# Fitting a nanobody to an LPD29 domain-containing protein

Let's begin on the surface the binder covers, a patch of helices and loops on an LPD29 domain-containing protein from Pokkaliibacter. Part of it is largely nonpolar, with alanines and aromatic rings, and part is acidic, with several glutamates.

Here is the target: MNSLSPSTLSLMQNFHAEVRRLRDAAAYRHLHRSGSSDLYSSKLAAKNIRATLKHTFPAETFSVRMNGFIAITIRWESELSSNEVEACIAPFQMRAEQGNKSTPWQSVFGWVKTIALHREGCE

And here is our starting nanobody: QLQLVESGGGLVQAGGSLRLSCTASGSTTYMGWFRQGPGKEREFVAYILVPTGITYYADSVKGRFTISRDNAKNTLYLQMNSLKSEDTAVYYCAATSTYGQYKRVWGKGTRVTVSS

The two are predicted to dock like this:
């Protein structure tokens, strides 16, 4: 397209710095980091969503299923609200405004396009 | 049994700040804030994980509210800045015990009123 502007170079440097920070963060040692051979991010995302849910809500049981290559369905049967569950797994969801460009979180831990949340036991 | 005591609610003008506190009587793995505004269902505000300190926020408060915890005092805080009338609600502390209980414990709530 064209040469990188100074502001674009700064955004790239900030992106790479945040990636390095996340890869080294002890708070996320329960998560799997992307490697050079990750074939598609949704498999990595599914692993890390399961790990996040177990870390965040260790007394709860979740079903985490991949639906195709870009979607994940999460099911549970407790008083946890969908908004609480959404808050901890939202970083994995690639939003339309990203233009198919990963955030630093998604680059390290994976991403999906769609996350469906289903709280069971309401019928 | 785990008990939670909130404090710090009150009347504040829009654009102002308040700090809520919640002290837990026992060990917890999860502590968080919820709120219920007039005519609305109770909604999630923020939570923090023990021991990692990882925090999560509802989109409506992100950037304005900060959740934190004093481990020595077993006390949860919610710093609320840039308050809006939409933040008017009863704010509830919630926690889950470290050992054996799936059942969440709730405080009695503390009222926050944001006036223009």
């Amino acid at each position: 397209m064209n040469s990188l502007s100074p502001s674009t170079l700064s955004l790239m440097q900030n992106f790479h710095a945040e990636v390095r920070r996340l890869r080294d963060a002890a708070a996320y040692r329960h998560l799997h980091r992307s490697g050079s051979s990750d074939l598609y991010s949704s498999k990595l995302a599914a692993k890390n969503i399961r790990a996040t849910l177990k870390h965040t809500f260790p007394a709860e049981t979740f079903s985490v299923r991949m639906n195709g290559f870009i979607a994940i369905t999460i099911r549970w049967e407790s008083e946890l609200s969908s908004n609480e569950v959404e808050a901890c797994i939202a970083p994995f969801q690639m939003r339309a405004e990203q233009g198919n460009k990963s955030t630093p979180w998604q680059s390290v831990f994976g991403w999906v396009k769609t996350i469906a949340l289903h709280r069971e036991g309401c019928e | 049994q785990l008990q939670l005591v909130e404090s710090g609610g009150g009347l504040v003008q829009a654009g102002g700040s308040l700090r809520l506190s919640c002290t837990a009587s026992g060990s917890t793995t999860y502590m968080g804030w919820f709120r219920q505004g007039p005519g609305k269902e109770r909604e999630f505000v923020a939570y923090i994980l023990v021991p990692t300190g990882i925090t999560y926020y509802a989109d409506s408060v992100k950037g304005r509210f900060t959740i934190s915890r004093d481990n020595a005092k077993n006390t949860l805080y919610l710093q609320m800045n840039s308050l809006k009338s939409e933040d008017t609600a009863v704010y509830y502390c919630a926690a889950t015990s470290t050992y054996g209980q799936y059942k969440r414990v709730w405080g009695k709530g503390t009222r926050v009123t944001v006036s223009s």

We number sequentially along each chain, without an antibody numbering scheme. The target's helices supply His55, Thr56, Asn83, Glu84, Glu86, Ala87 and Cys88 to the site. Its loops supply Ala27, Tyr28, Phe57 through Ala59, and Glu79 through Ser81.

Every structure and outcome you'll meet comes from computed predictions of the interface, and nothing has been measured. In each round, a script makes one or more replacements in the best binder so far, which we'll call the working design.

## Round 1: Y30W

We start at binder Tyr30, which rests against target Phe57 and hydrogen-bonds to target Glu84. It becomes tryptophan. If Y30W is applied to the binder, predicted binding goes down sharply. No reliable placement on the target emerges, so we have no new contacts to inspect. Perhaps the broad, rigid indole is too much for this space. Tyrosine stays.

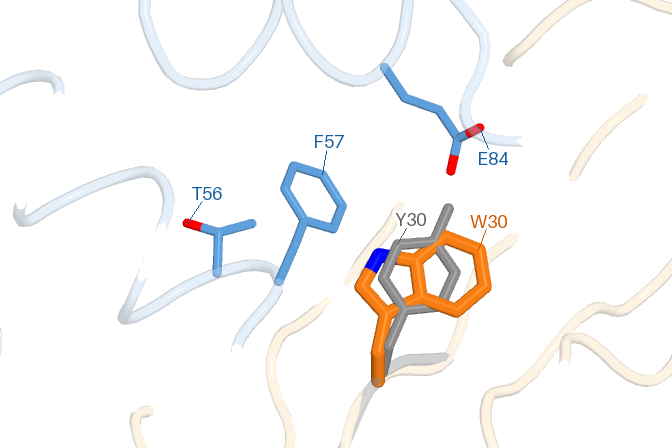
Y30W beside target Thr56, Phe57 and Glu84, with the old side chain in gray, the new one in orange and target residues in blue. Throughout, dashed lines are the polar contacts of just the one model drawn; a bond that most other predictions lack is treated as absent in the text.

## Round 2: R104N

Binder Arg104 forms a salt bridge with target Glu84, and here it becomes asparagine. The predicted effect of R104N on binding is strongly unfavorable, and the binder's position becomes uncertain. Asparagine is short and neutral, so it probably lacks both the reach and the charge to serve this acidic patch. We keep arginine.

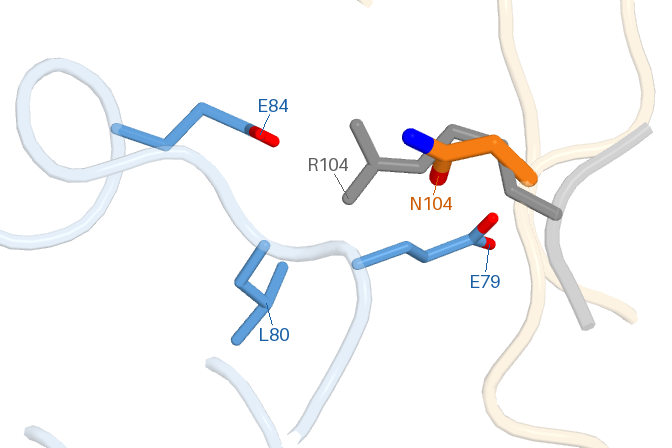
R104N with target Glu79, Leu80 and Glu84.

## Round 3: L49H

Now histidine replaces binder Leu49, which sits against target Thr56. Against the target, the L49H form is predicted to perform far worse than the working design. We get no trustworthy picture of the complex, but a flat, polar ring may be a poor substitute for leucine's branched hydrocarbon. Leucine remains.

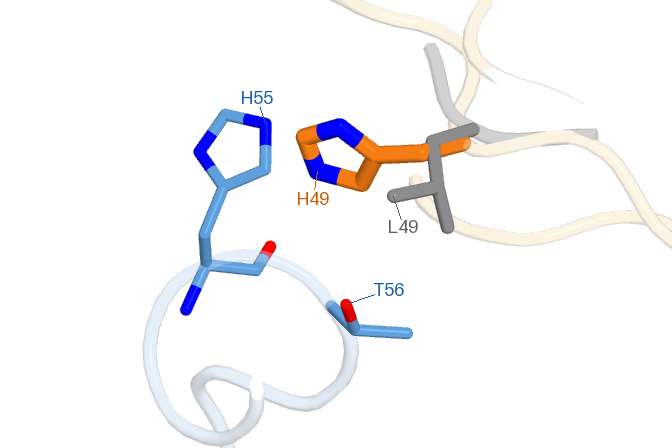
L49H near target His55 and Thr56.

## Round 4: Y30R

Back to binder Tyr30, with its ring on target Phe57 and its hydrogen bond to target Glu84. This time it becomes arginine. For the binder carrying Y30R, the modelled association with the target is favored over that of the working design, and we carry it forward.

Arg30 still lies against target Phe57 and now hydrogen-bonds to the backbone of target Thr56. Elsewhere, binder Arg104 gains a salt bridge with target Glu79. A plausible reading is that a slender, flexible chain fits where tryptophan could not, while bringing positive charge to an acidic neighborhood.

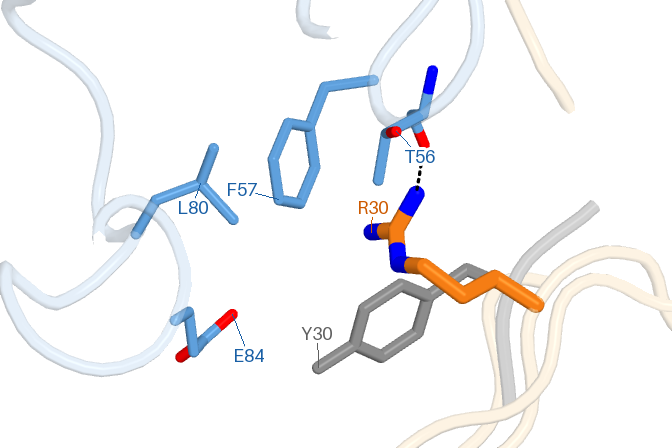
Y30R among target Thr56, Phe57, Leu80 and Glu84.

## Round 5: Y99P

Binder Tyr99, which has no lasting contact with the target, becomes proline. In the prediction, Y99P leaves the stability of the complex about unchanged. Proline doesn't engage the target either, which probably explains why such different chemistry matters so little. The working design retains Tyr99.

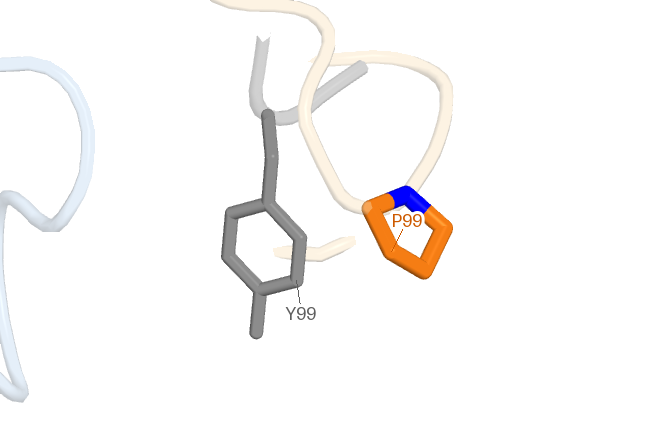
Y99P, with no target residue near enough to be drawn.

## Round 6: Y47I/T52Y

Binder Tyr47 lies across target Thr56, Phe57 and Glu84, and hydrogen-bonds to that glutamate's backbone. Binder Thr52 just grazes target Ala27 and His55. They become isoleucine and tyrosine, respectively. The bottom line on Y47I/T52Y is poorer predicted binding, so we take neither.

Tyr52 meets target Ala26 and Ala27 and hydrogen-bonds to target Arg29, but Ile47 has no consistent partner. Binder Phe44 also loses target Asn83, and binder Arg104 its bridge to target Glu79. The losses seem to outweigh the gains, though we can't separate the replacements.

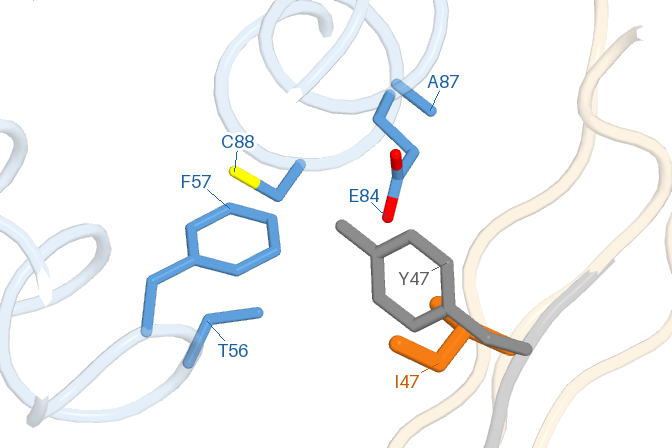
Y47I with target Thr56, Phe57, Glu84, Ala87 and Cys88.

## Round 7: R30Q/R104N

Glutamine replaces binder Arg30, which touches target Phe57 and the Thr56 backbone. Asparagine replaces binder Arg104, which bridges to target Glu79 and Glu84. With R30Q/R104N applied, binding is expected to fall steeply, and no convincing complex appears. Removing positive charge opposite glutamates is a likely cause. R104N was already damaging alone, however, so we learn little about Gln30. Both arginines stay.

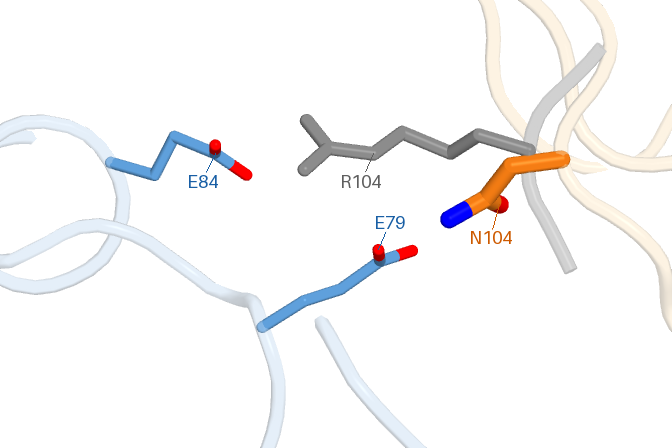
R104N beside target Glu79 and Glu84.

## Round 8: Y56Q

Binder Tyr56 covers target Ala87 and Cys88, on a helix, and now becomes glutamine. The computed effect of Y56Q on binding is highly unfavorable. Without a dependable bound structure we can only infer why: those small target side chains may need a broad nonpolar face, which a flexible amide can't offer. We set it aside.

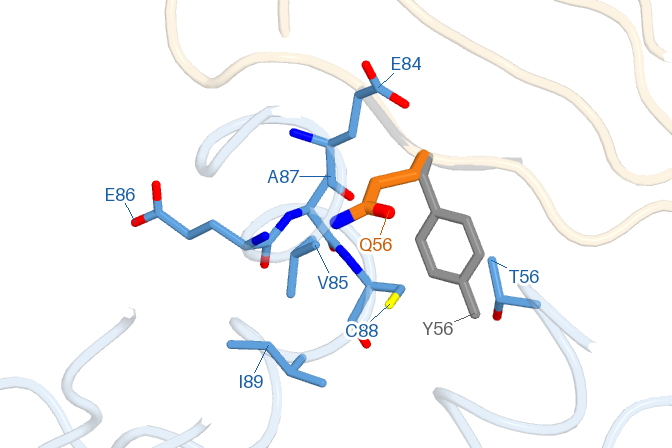
Y56Q near target Thr56 and the stretch from Glu84 to Ile89.

## Round 9: L49Y

We return to binder Leu49, the neighbor of target Thr56, and try tyrosine. The L49Y form performs much worse than the working design in the prediction, with no settled position on the target. Histidine fared similarly, so the trouble may be ring shape, added polarity or both. We hold on to leucine.

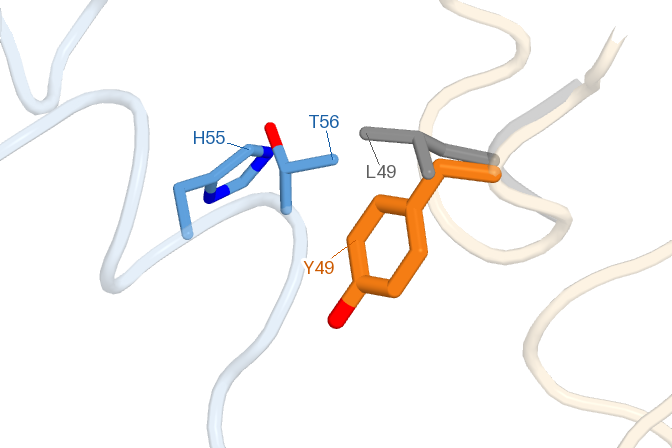
L49Y next to target His55 and Thr56.

## Round 10: L49F/R104F

Phenylalanine now replaces both binder Leu49, against target Thr56, and binder Arg104, paired with target Glu79 and Glu84. For the binder carrying L49F/R104F, predicted association is heavily disfavored relative to the working design, and we discard it.

How it would dock is unclear. Phenylalanine can't form salt bridges, and position 49 again receives a ring, so either replacement could be responsible.

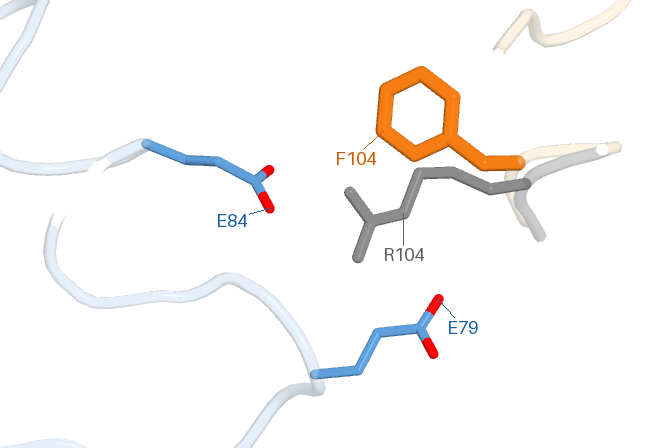
R104F with target Glu79 and Glu84.

## Round 11: Y47V/Y99L

Valine replaces binder Tyr47, which spans target Thr56, Phe57 and Glu84, while leucine replaces binder Tyr99, which has no regular target partner. Y47V/Y99L is predicted to destabilize the complex, so the working design stands.

Neither new side chain holds a contact with the target. Binder Tyr102 picks up target Pro58, while binder Arg104 loses its bridge to target Glu79. Since position 99 tolerated proline, suspicion falls on the missing Tyr47 ring and its backbone hydrogen bond, although this pair doesn't prove it.

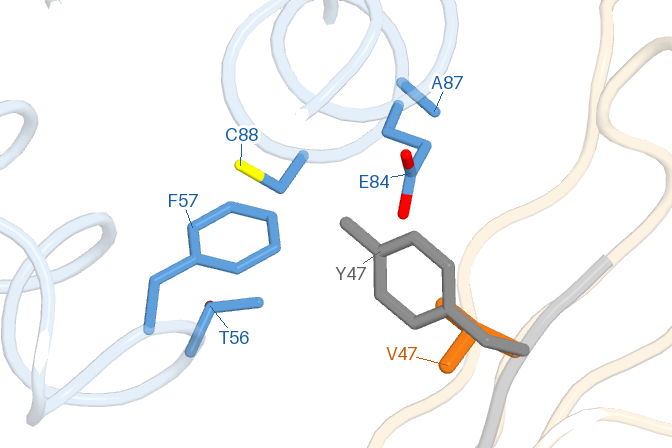
Y47V among target Thr56, Phe57, Glu84, Ala87 and Cys88.

## Round 12: I54Q

Binder Ile54 nestles against Ala27 and Tyr28 in a target loop. It becomes glutamine. The bottom line on I54Q is far poorer predicted binding, with no well-defined arrangement of the partners. A methyl group and an aromatic ring presumably prefer a hydrocarbon neighbor to an amide that must give up water. We leave it behind.

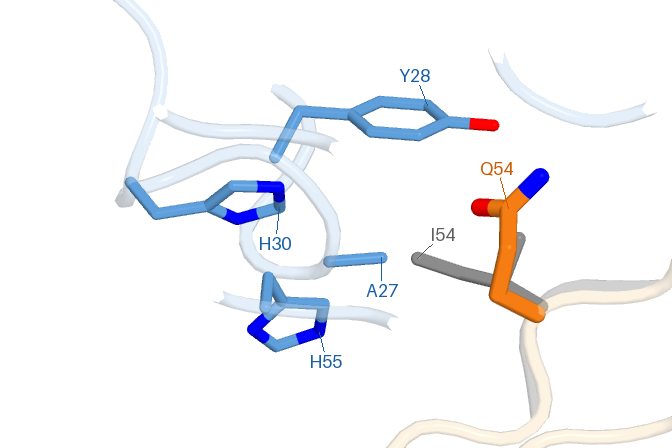
I54Q with target Ala27, Tyr28, His30 and His55.

## Round 13: Y102T

In the working design, binder Tyr102 only brushes target Ala59. Here it becomes threonine. If we apply Y102T, predicted binding goes up, and Thr102 joins Arg30 in the working design.

Threonine settles more closely against target Ala59. That fit could be the benefit, or the gain could come from removing a bulky ring that was doing little.

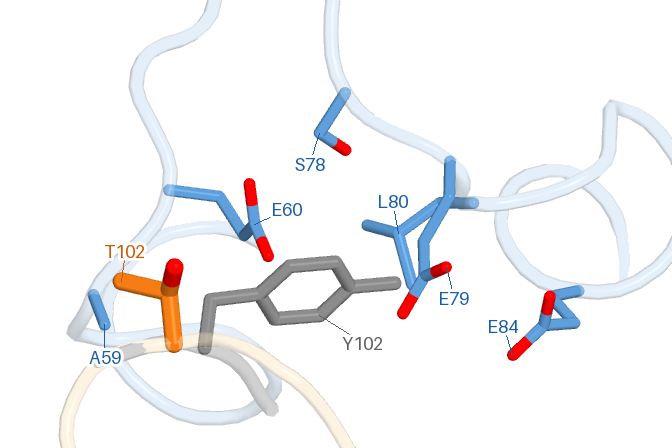
Y102T near target Ala59, Glu60, Glu79 and Glu84.

## Round 14: Y56L

Leucine now takes the place of binder Tyr56, over target Ala87 and Cys88. The modelled effect of Y56L on binding is unfavorable, and tyrosine stays.

Leucine reaches the same target residues, but its surroundings change. Binder Tyr47 loses target Thr56 and trades its hydrogen bond to the backbone of target Glu84 for one to the side chain. Binder Phe44 loses target Asn83, and binder Asp59 approaches the similarly charged target Glu86. The ring may therefore help seat this whole face of the binder.

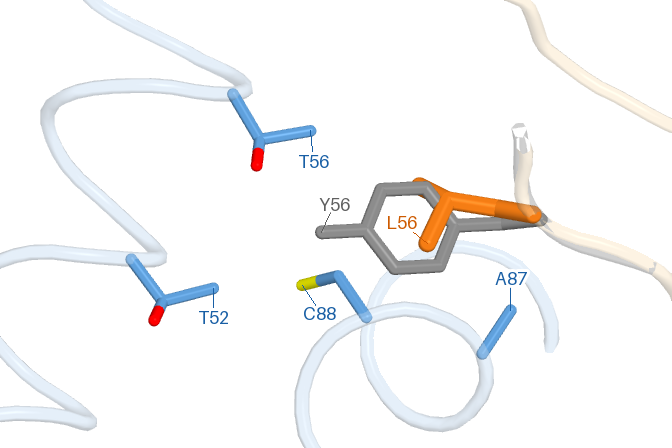
Y56L beside target Thr52, Thr56, Ala87 and Cys88.

## Round 15: Y47R/Y56A

Binder Tyr47, on target Thr56, Phe57 and Glu84, becomes arginine. Binder Tyr56, on target Ala87 and Cys88, becomes alanine. The Y47R/Y56A form is computed to perform far worse than the working design, and it yields no credible docking. Losing both aromatic surfaces probably removes too much packing, though we can't divide the blame. Neither replacement is kept.

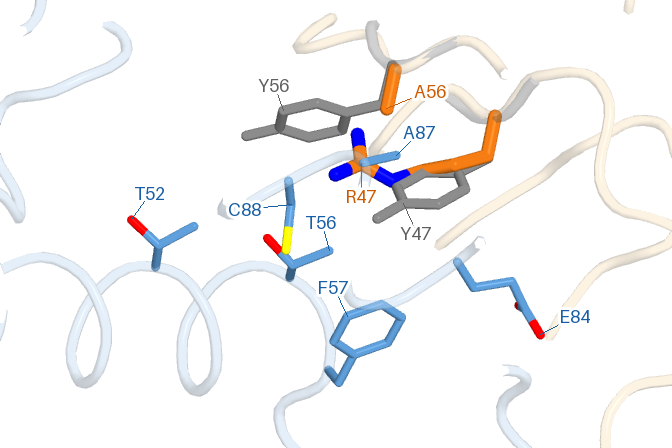
Y47R/Y56A with target Thr56, Phe57, Glu84, Ala87 and Cys88.

## Round 16: T52R

Binder Thr52, which by now rests on target Ala27, becomes arginine. For the binder carrying T52R, computed association is strongly disfavored relative to the working design. Arg52 ends up close to target Arg29, and the binder shifts on the surface. Repulsion is the likely reason: the target is acidic elsewhere, but here it presents a positive charge. We keep threonine.

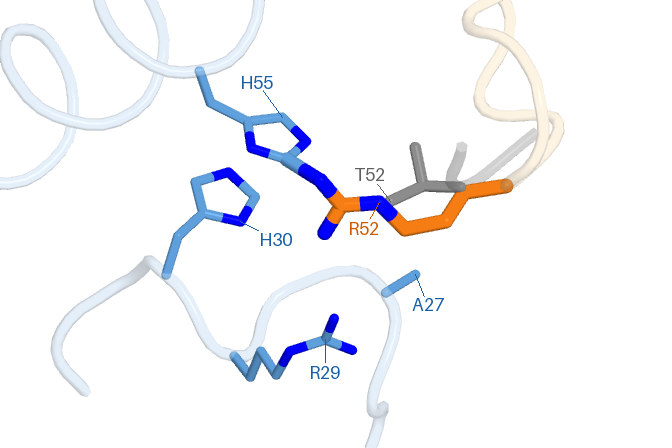
T52R near target Ala27, Arg29, His30 and His55.

## Round 17: T102G

Binder Thr102, against target Ala59, becomes glycine. T102G leaves the predicted stability of the complex essentially unchanged. Glycine makes only a glancing contact with that alanine, which suggests that the earlier gain owed more to removing tyrosine than to threonine's packing. Thr102 stays in the working design.

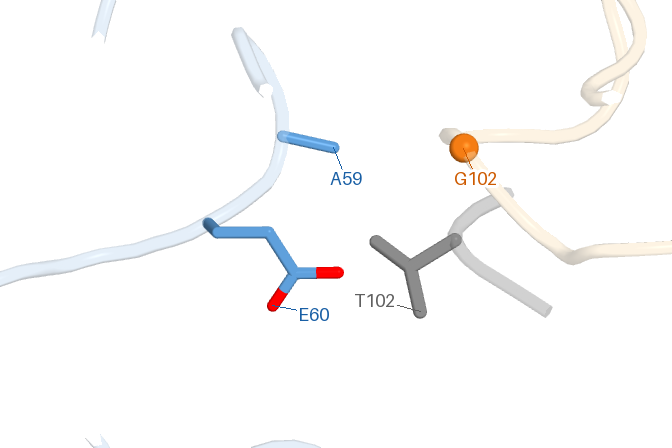
T102G beside target Ala59 and Glu60.

## Round 18: T29F/I54L

Binder Thr29, with no persistent target contact, becomes phenylalanine. Binder Ile54, against target Ala27 and Tyr28, becomes leucine. The bottom line on T29F/I54L is improved predicted binding, and we adopt both.

Phe29 reaches target Pro58, and Leu54 preserves the contacts with target Ala27 and Tyr28. Binder Asp59 also comes near target Glu86, a possible repulsion. Aromatic rings often stack well on proline, and leucine keeps the nonpolar character that glutamine lacked, but the credit belongs to the pair.

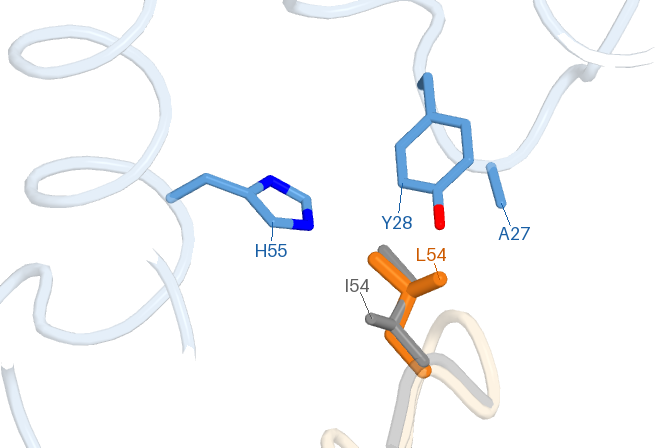
I54L with target Ala27, Tyr28 and His55.

## T29F/Y30R/I54L/Y102T and the target's preferences

The best design overall carries T29F/Y30R/I54L/Y102T. It is predicted to bind far better than the start, and its interface is modelled with confidence.

Its sequence is: QLQLVESGGGLVQAGGSLRLSCTASGSTFRMGWFRQGPGKEREFVAYILVPTGLTYYADSVKGRFTISRDNAKNTLYLQMNSLKSEDTAVYYCAATSTYGQTKRVWGKGTRVTVSS

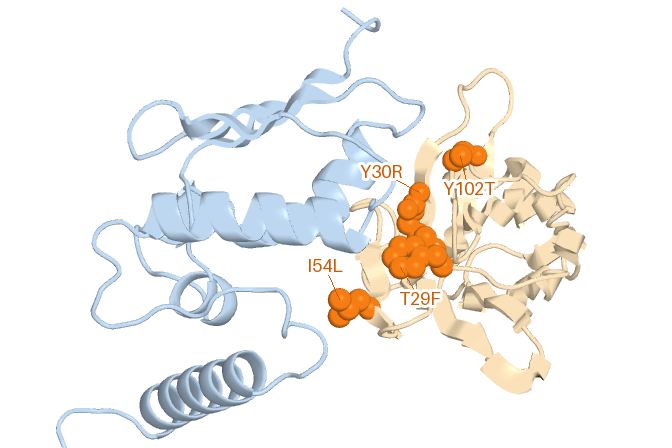
The whole final complex, with the target in pale blue, the binder in pale orange and the side chains of T29F/Y30R/I54L/Y102T as orange spheres.

So what do the predictions favor? First, an aromatic core: binder Tyr47 across target Thr56, Phe57 and Glu84, and binder Tyr56 over target Ala87 and Cys88. Every variant lacking either tyrosine fares worse, although Tyr47 is never changed alone. Binder Phe34 and Phe44 also lie against the helix bearing target Glu84, but go untested.

Second, they favor well-placed arginines, with binder Arg104 facing target Glu79 and Glu84, and binder Arg30 running along target Phe57 to the backbone of target Thr56.

Third, they favor nonpolar side chains of suitable shape: binder Leu49 on target Thr56, and leucine or isoleucine at binder position 54 on target Ala27 and Tyr28. Binder Phe29 on target Pro58 is favored in company with Leu54. A small residue suits binder position 102, and position 99 appears tolerant.

As for what to avoid on the binder, the predictions argue against tryptophan at 30, rings at 49, glutamine at 54 or 56, smaller aliphatic residues in place of the core tyrosines, and losing the charge at 104. They also argue against arginine at 52, beside target Arg29, so check the neighboring target residues before you add a charge.